# Design review: a minibinder for glutamyl-tRNA amidotransferase

The target is a glutamyl-tRNA amidotransferase from Alphaproteobacteria, or possibly one domain of it.

Target sequence: MKEKINKDLKDSMLNANKTMTMTLRLVMAAIKDREIIERGKKIDNPLDDSSIIEVLSKMVKQRVESAEIYKANGRVELAEKENEEIDIIRNYMPKQLSEEETVDAITQSIQSTNSSDIKDMGKIMSELKSNYSGQIDFSLAGKLVKEMLTEQKI

Starting binder: SSSDDIRRLLDLFHDYRRSKYEYKYFIYNGDYDGEEGREAAEEYFSVRRELASFIRSRGLFFLLFLLV

Predicted starting complex, target first:
């Protein structure tokens, strides 16, 4: 994953694609920040793709929040720049599950963990994070899991 | 006006975040001595200085922690 991002960065420089170049430089710097943290914990292995996806997810979340603030304050062109960066970053992330697909994934996790109660939410969320890292909005998933467990109380 | 101050602050924060990470990119690649690396450094420190000056002039000293 990191190698593809770096290759696409080099290609964007050759094609004079300024927005792509700037965005991918920010991505590479953020990945390196995470690598430095992991090295400080004496983990000498390269970042796995799951860790890189976590970095990308945080970058997207920050930009979504910034775009909302910019739009709320009449800074539409800054919100548009954030959205352009989001689109670029998402190209390296797994395809996001729809709400229907998220409900299906939660249903399967509830069944596979033999969950029936809100006390089981931790098991369900842990399995979802293991199987769908970077594909699910875990704030939304948490709300849906809670709703689905309370609906099944009969 | 306070509306103009918010707009200015948002512009400066937008430029600060991007210039900071672009500067980091050149440091991490060991390319800080090249033309692009020096330009990134000049941009980052210029924007950081301007943002700090704006924050101080508005008495918003609690925001200075964002520059650490």
């Amino acid at each position: 994953m990191k190698e593809k991002i770096n290759k696409d960065l080099k290609d964007s420089m050759l094609n004079a694609n300024k927005t792509m170049t700037m965005t991918l430089r920010l991505v590479m710097a953020a990945i390196k920040d995470r690598e430095i943290i992991e090295r400080g914990k004496k983990i000498d292995n390269p970042l796995d793709d799951s860790s890189i996806i976590e970095v990308l997810s945080k970058m997207v979340k920050q930009r979504v929040e910034s775009a909302e603030i910019y739009k709320a304050n009449g800074r539409v062109e800054l919100a548009e720049k954030e959205n352009e960066e989001i689109d670029i970053i998402r190209n390296y992330m797994p395809k996001q599950l729809s709400e229907e697909e998220t409900v299906d994934a939660i249903t399967q996790s509830i069944q596979s963990t033999n969950s029936s109660d809100i006390k089981d939410m931790g098991k369900i969320m842990s399995e979802l994070k293991s199987n769908y890292s970077g594909q699910i909005d875990f704030s939304l998933a948490g709300k849906l899991v809670k709703e689905m467990l309370t609906e099944q109380k009969i | 006006s306070s509306s103009d101050d918010i707009r200015r602050l948002l512009d400066l924060f937008h430029d600060y975040r991007r210039s900071k990470y672009e500067y980091k990119y050149f440091i991490y690649n060991g390319d800080y001595d090249g033309e692009e690396g020096r330009e990134a450094a000049e941009e980052y420190f210029s924007v950081r200085r301007e943002l700090a000056s704006f924050i101080r002039s508005r008495g918003l000293f609690f925001l200075l922690f964002l520059l650490v």

The site is mostly helical. One side runs from target M22 to I36 and includes the charged R25 and D33. The other takes in target Y70, L78 and E85, with R75 on a loop. The binder lays its first helix across both, and its second helix contributes E36.

All structures and verdicts on binding here come from computation, and none is measured. Each round mutates the template, meaning the best binder so far.

## 1. L10V and Y28D

The thing to know about L10V with Y28D is that the pair greatly weakens the predicted interaction. In the template, L10 rests on target Y70 and N73, while Y28 covers target A29, K32, D33 and I36 and hydrogen-bonds to D33. The variant cannot be placed reliably. Lost packing and an acid facing target D33 are plausible causes.

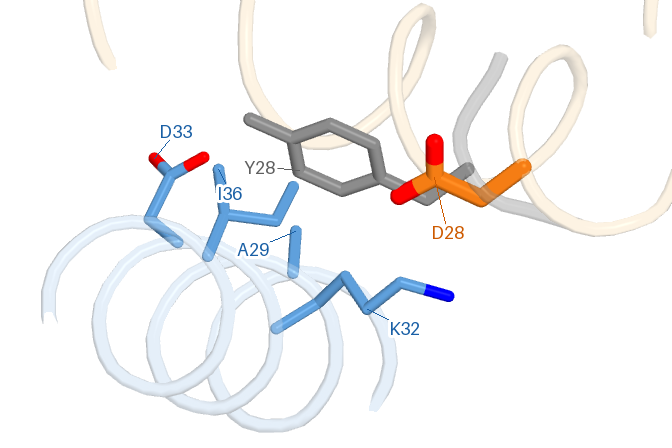
Y28D beside target A29, K32, D33 and I36, with the old side chain gray, the new one orange and target residues blue. Each close-up shows one of several predicted models, with close polar atoms joined by dashes; the description keeps to bonds found in a majority of the models.

## 2. Y25K and E36V

Y25K and E36V are under evaluation, and the result is a far looser predicted binder than the template. Binder Y25 normally lies against target L9, R25 and M28, and binder E36 forms a salt bridge with that arginine. No convincing complex emerges, perhaps because the mutations bring a positive charge toward target R25 while removing a negative one.

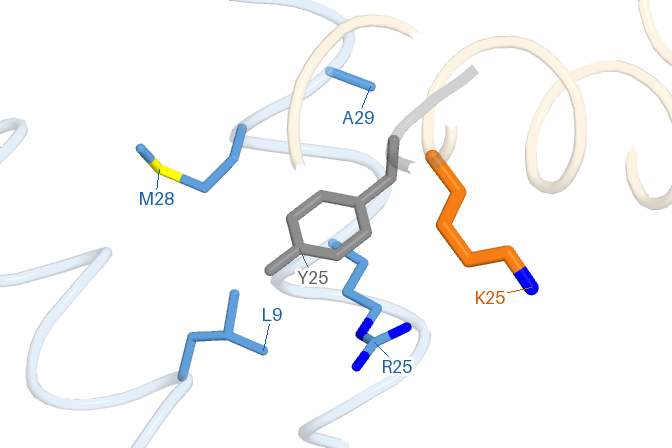
Y25K with target L9, R25, M28 and A29.

## 3. R7K, K24I and Y25M

With R7K, K24I and Y25M, the complex is predicted to form far less readily, and its geometry becomes uncertain. Isoleucine cannot keep binder K24's salt bridge to target D33, and methionine lacks Y25's flat ring. Binder R7's contact with target R75 may suffer too, so no single cause stands out.

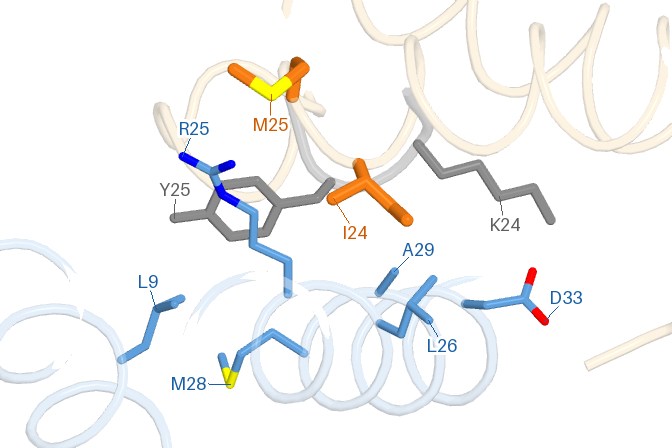
Y25M and K24I with target L9, R25, M28 and D33.

## 4. K24D and F26L

The short version for K24D and F26L: much worse predicted binding. There is no dependable model of the new contacts, but aspartate probably turns attraction to target D33 into repulsion. Leucine also removes the binder ring that lay against target R25. The starting design remains the template.

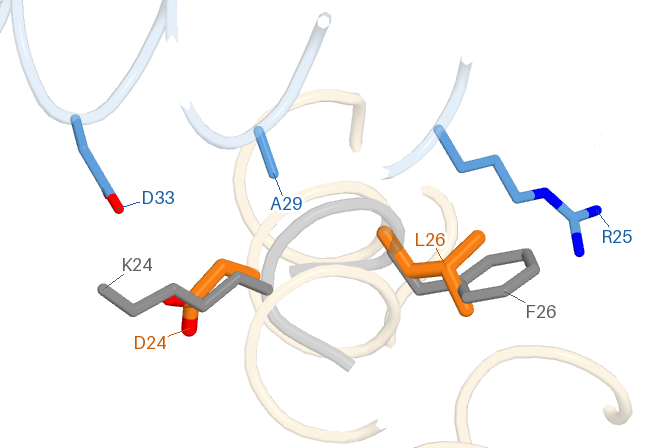
K24D and F26L with target R25, A29 and D33.

## 5. R7Q and H14Y

Here is how the R7Q, H14Y variant fares: it is predicted to bind better. Binder Q7 keeps the packing on target R75 and adds hydrogen bonds to R75 and the N73 backbone. Binder Y14 retains histidine's contacts with target Y70 and L78, and its larger ring also reaches K81 and E82. Either gain could be responsible, and both mutations enter the template.

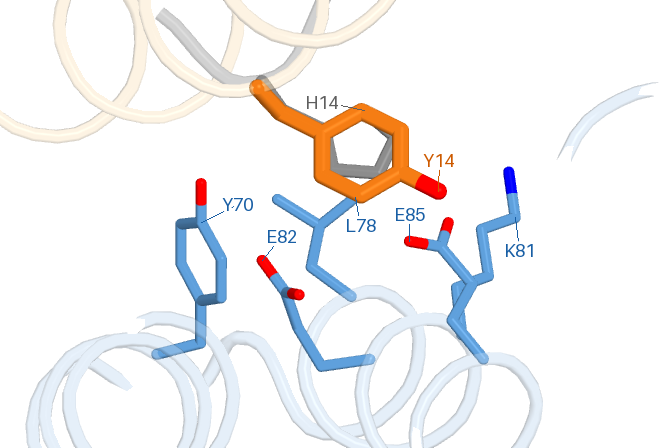
H14Y with target Y70, L78, K81, E82 and E85.

## 6. E22Q and Y28V

The main point about E22Q with Y28V is that the modelled interaction weakens. Binder Q22 touches target M22 and R25 and hydrogen-bonds to the M22 backbone, but gives up the salt bridge to R25. Binder V28 reaches only target K32, losing most of tyrosine's footprint. The new contacts apparently fail to compensate.

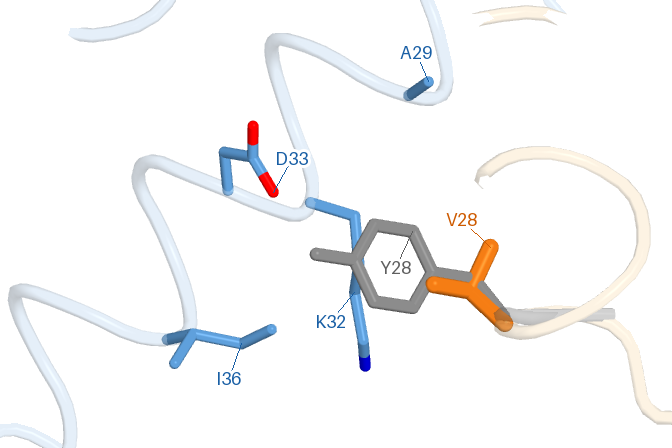
Y28V with target A29, K32, D33 and I36.

## 7. D4E, R18H and Y21M

This round evaluates D4E, R18H and Y21M, which give a tighter predicted binder. Binder R18 had salt bridges to target E82 and E85 but sat near the positive R63. Binder H18 keeps the contact with target M22, packs against L26 and E85, and hydrogen-bonds to E85, possibly with less repulsion.

Binder M21 holds target A29 and A30 but gives up L26 and the hydrogen bond to D33. Position 4 has no lasting contact either way. Hydrogen bonds from binder Q7 to target R75 and binder R17 to target S66 also disappear. All three mutations carry forward.

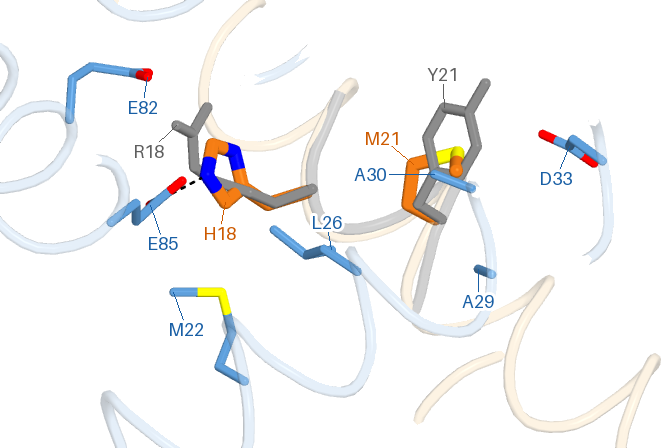
R18H and Y21M with target M22, L26, A29, A30, D33, E82 and E85.

## 8. M21V and F26Q

After M21V and F26Q, the complex is expected to form much less readily. Binder V21 meets target L26 instead of A29 and A30, and binder Q26 only grazes target R25. Binder L10 and Y14 lose contacts too, suggesting that the helix shifts.

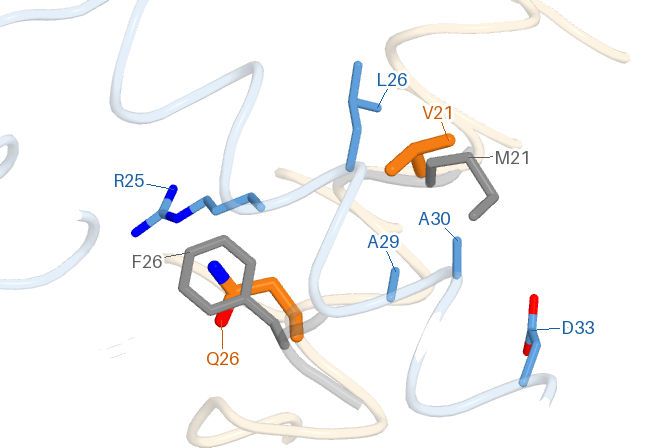
M21V and F26Q with target R25, L26, A29 and A30.

## 9. R17E and H18F

In brief, R17E with H18F gives far worse predicted binding, with no trustworthy placement. Binder R17, although near target R63, forms a salt bridge with target E82, which glutamate would probably repel. Phenylalanine cannot supply binder H18's hydrogen bond to target E85.

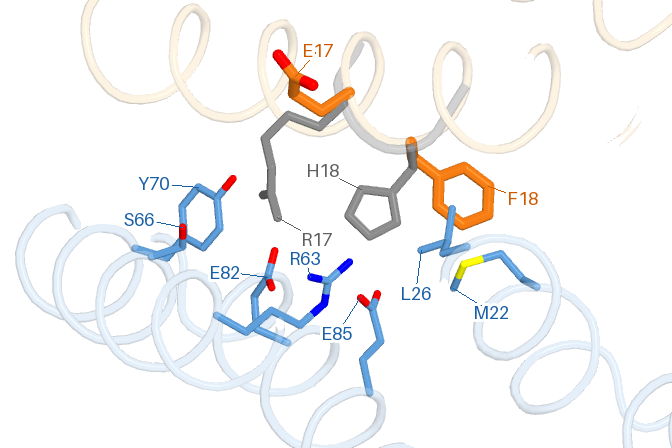
H18F and R17E, laid onto the earlier design's pose, with target M22, L26, R63, E82 and E85.

## 10. Y28L and E36R

As for the Y28L, E36R variant, it is predicted to bind far worse. Binder L28, like valine earlier, touches only target K32, suggesting that an aliphatic side chain cannot stand in for tyrosine. Binder R36 puts a positive charge beside target R25, where there was a salt bridge.

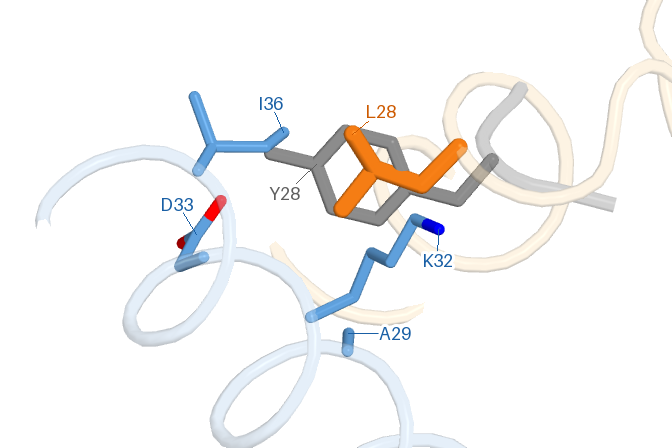
Y28L with target A29, K32, D33 and I36.

## 11. I6Q and Y25M

The thing to know about I6Q with Y25M is that the predicted interaction weakens sharply. No reliable bound arrangement results. Binder I6 only brushes target N73, so losing the Y25 ring from target L9, R25 and M28 is the likelier cause, though it is not tested alone.

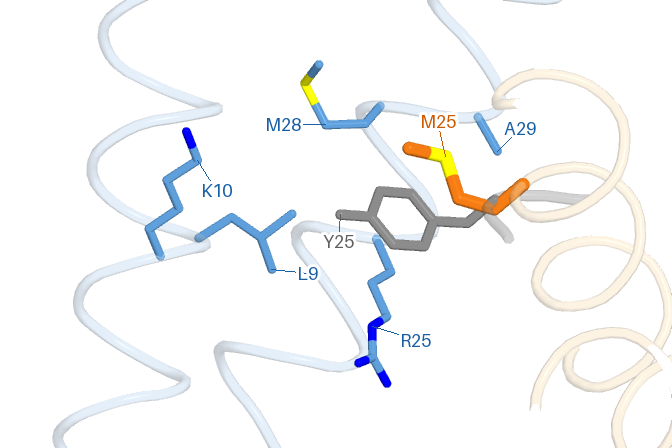
Y25M with target L9, K10, R25, M28 and A29.

## 12. K20R and F54H

Under evaluation are K20R and F54H, and the binder is predicted to be about as tight as the template. Neither position engages the target consistently before or after, which fits the outcome. The mutations are not kept.

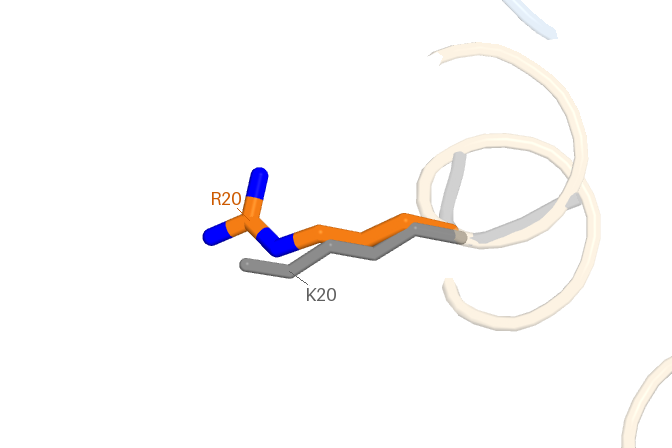
K20R, with no target residue near enough to draw.

## 13. L10G, D11E and E22D

With L10G, D11E and E22D, the modelled complex forms less readily. Both acids keep their salt bridges, binder E11 to target R75 and binder D22 to target R25, but lose the accompanying packing. Binder G10 makes a backbone hydrogen bond to target Y70, yet has no side chain to cover I69, Y70 and N73. Glycine may also destabilize the helix.

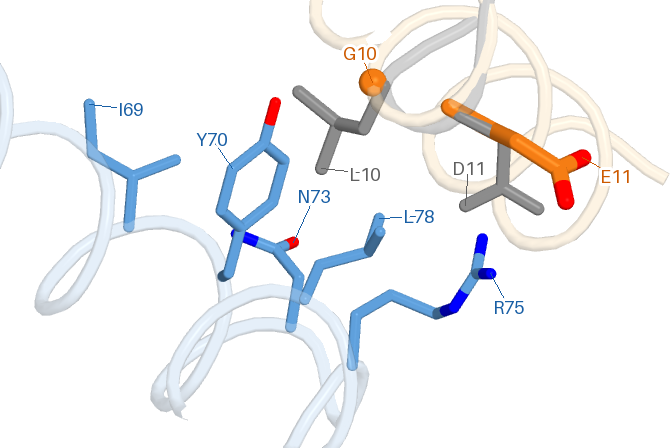
L10G and D11E with target I69, Y70, N73, R75 and L78.

## 14. Q7Y and Y14V

The short version for Q7Y and Y14V: much poorer expected binding. Binder Y7 packs against and hydrogen-bonds to target N73 but leaves R75. The template's Y14 spans target Y70, L78, K81 and E82 and by now hydrogen-bonds to E85, whereas valine merely skims S66, Y70 and E82. It looks too short for this patch.

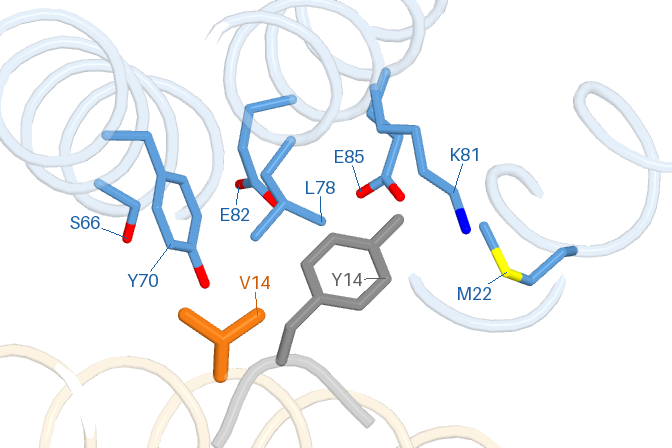
Y14V with target S66, Y70, L78, K81, E82 and E85.

## 15. Y14F, M21I and F26N

Here is where the Y14F, M21I, F26N variant stands: it is predicted to bind far worse. Binder F14 keeps target Y70, L78 and K81, but loses E82 and has no hydroxyl for E85. Binder I21, like valine, meets only target L26, and binder N26 lets go of target R25. Any of these losses could contribute.

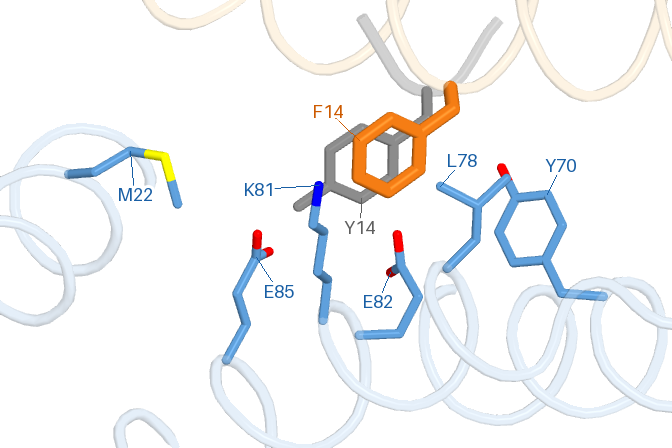
Y14F with target Y70, L78, K81, E82 and E85.

## 16. D31L and Y32A

The main point about D31L with Y32A is that the pair strengthens the predicted interaction. Both positions lie in a binder loop, with no persistent target contact before or after, so the contacts do not explain the gain. Both mutations join the template.

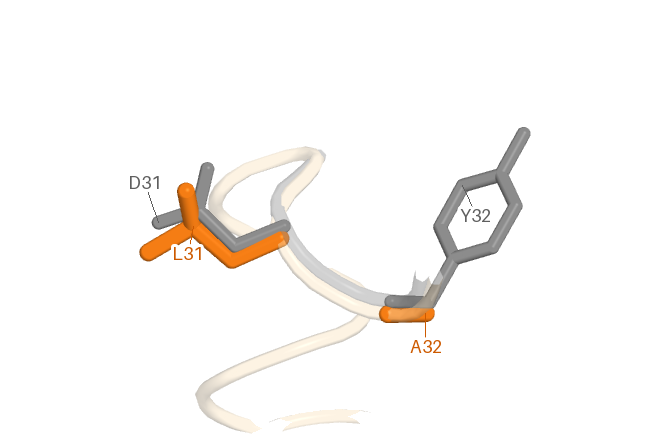
D31L and Y32A, with no target residue near enough to draw.

## 17. L10A, F26L and Y28K

This round evaluates L10A, F26L and Y28K, which give a far looser predicted binder with no well-defined position on the target. Alanine offers less surface to target I69, Y70 and N73, and the other mutations remove the rings covering target R25 and the A29 to I36 patch. The losses plausibly add up.

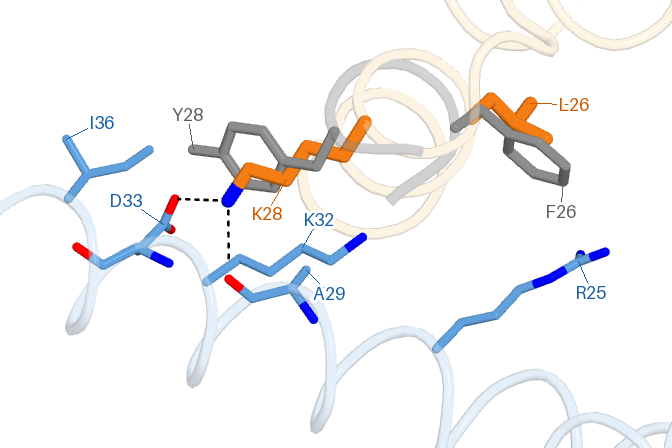
Y28K and F26L with target R25, A29, K32, D33 and I36.

## 18. G30N and E42A

After G30N and E42A, the complex is expected to form about as readily. Binder position 30 is in the loop and 42 in the second helix, and neither holds a target contact in either form. The template is unchanged.

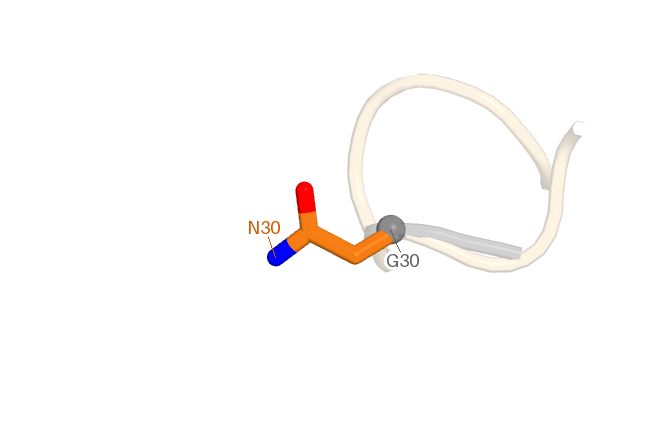
G30N, with no target residue near enough to draw.

## 19. Y14K, E22F and E36D

In brief, Y14K, E22F and E36D give worse predicted binding. Binder K14 keeps target Y70 and gains a salt bridge to E82, but loses L78, K81 and E85. Binder F22 lies on target M22, R25 and L26, while binder D36 appears too short to reach R25. The salt bridges to that arginine are gone, and the added packing seemingly cannot offset the combined losses.

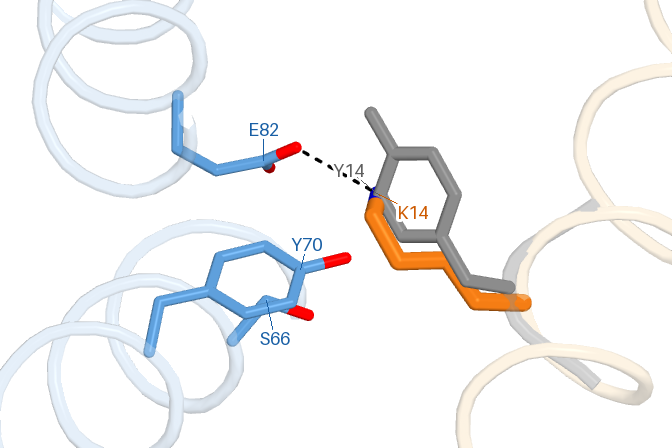
Y14K, with the old binder laid onto the new pose, beside target S66, Y70 and E82.

## The resulting design

The best design is the round 16 template, which carries D4E, R7Q, H14Y, R18H, Y21M, D31L and Y32A. It is predicted to bind far better than the start, and its interface is modelled with confidence.

Final binder: SSSEDIQRLLDLFYDYRHSKMEYKYFIYNGLADGEEGREAAEEYFSVRRELASFIRSRGLFFLLFLLV

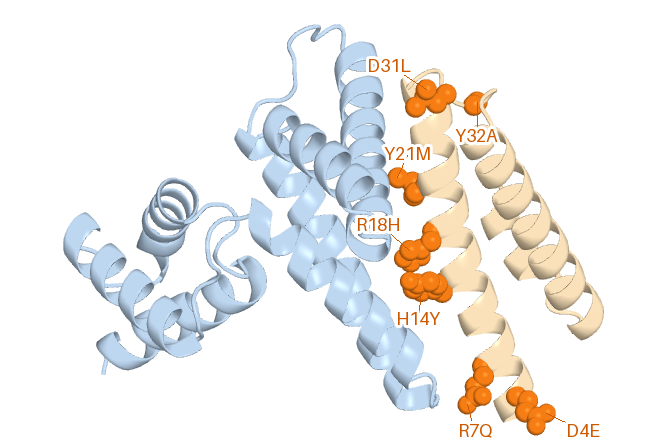
The final complex, with the target pale blue, the binder pale orange and side chains that differ from the start as orange spheres.

## What this target wants

Mutations always come in groups here, so preferences at single positions are inferences. The predictions favor a helix with broad aromatic side chains: binder Y14 on target Y70 and L78, binder Y25 and F26 around target R25, and binder Y28 across target A29 to I36. They also favor leucine at binder position 10, a long, flexible methionine at 21, and hydrogen-bonding glutamine and histidine at 7 and 18.

The favored charges are complementary. Binder D11 pairs with target R75, binder R17 with target E82, binder K24 with target D33, and binder E22 and E36 with target R25.

On the binder, the predictions argue against replacing the interface rings with aliphatic or polar side chains, shrinking position 10, putting valine or isoleucine at 21, and removing or reversing the paired charges. Positions away from the interface look more tolerant, and at loop positions 31 and 32 the predictions favor leucine with alanine, for reasons the contacts do not show.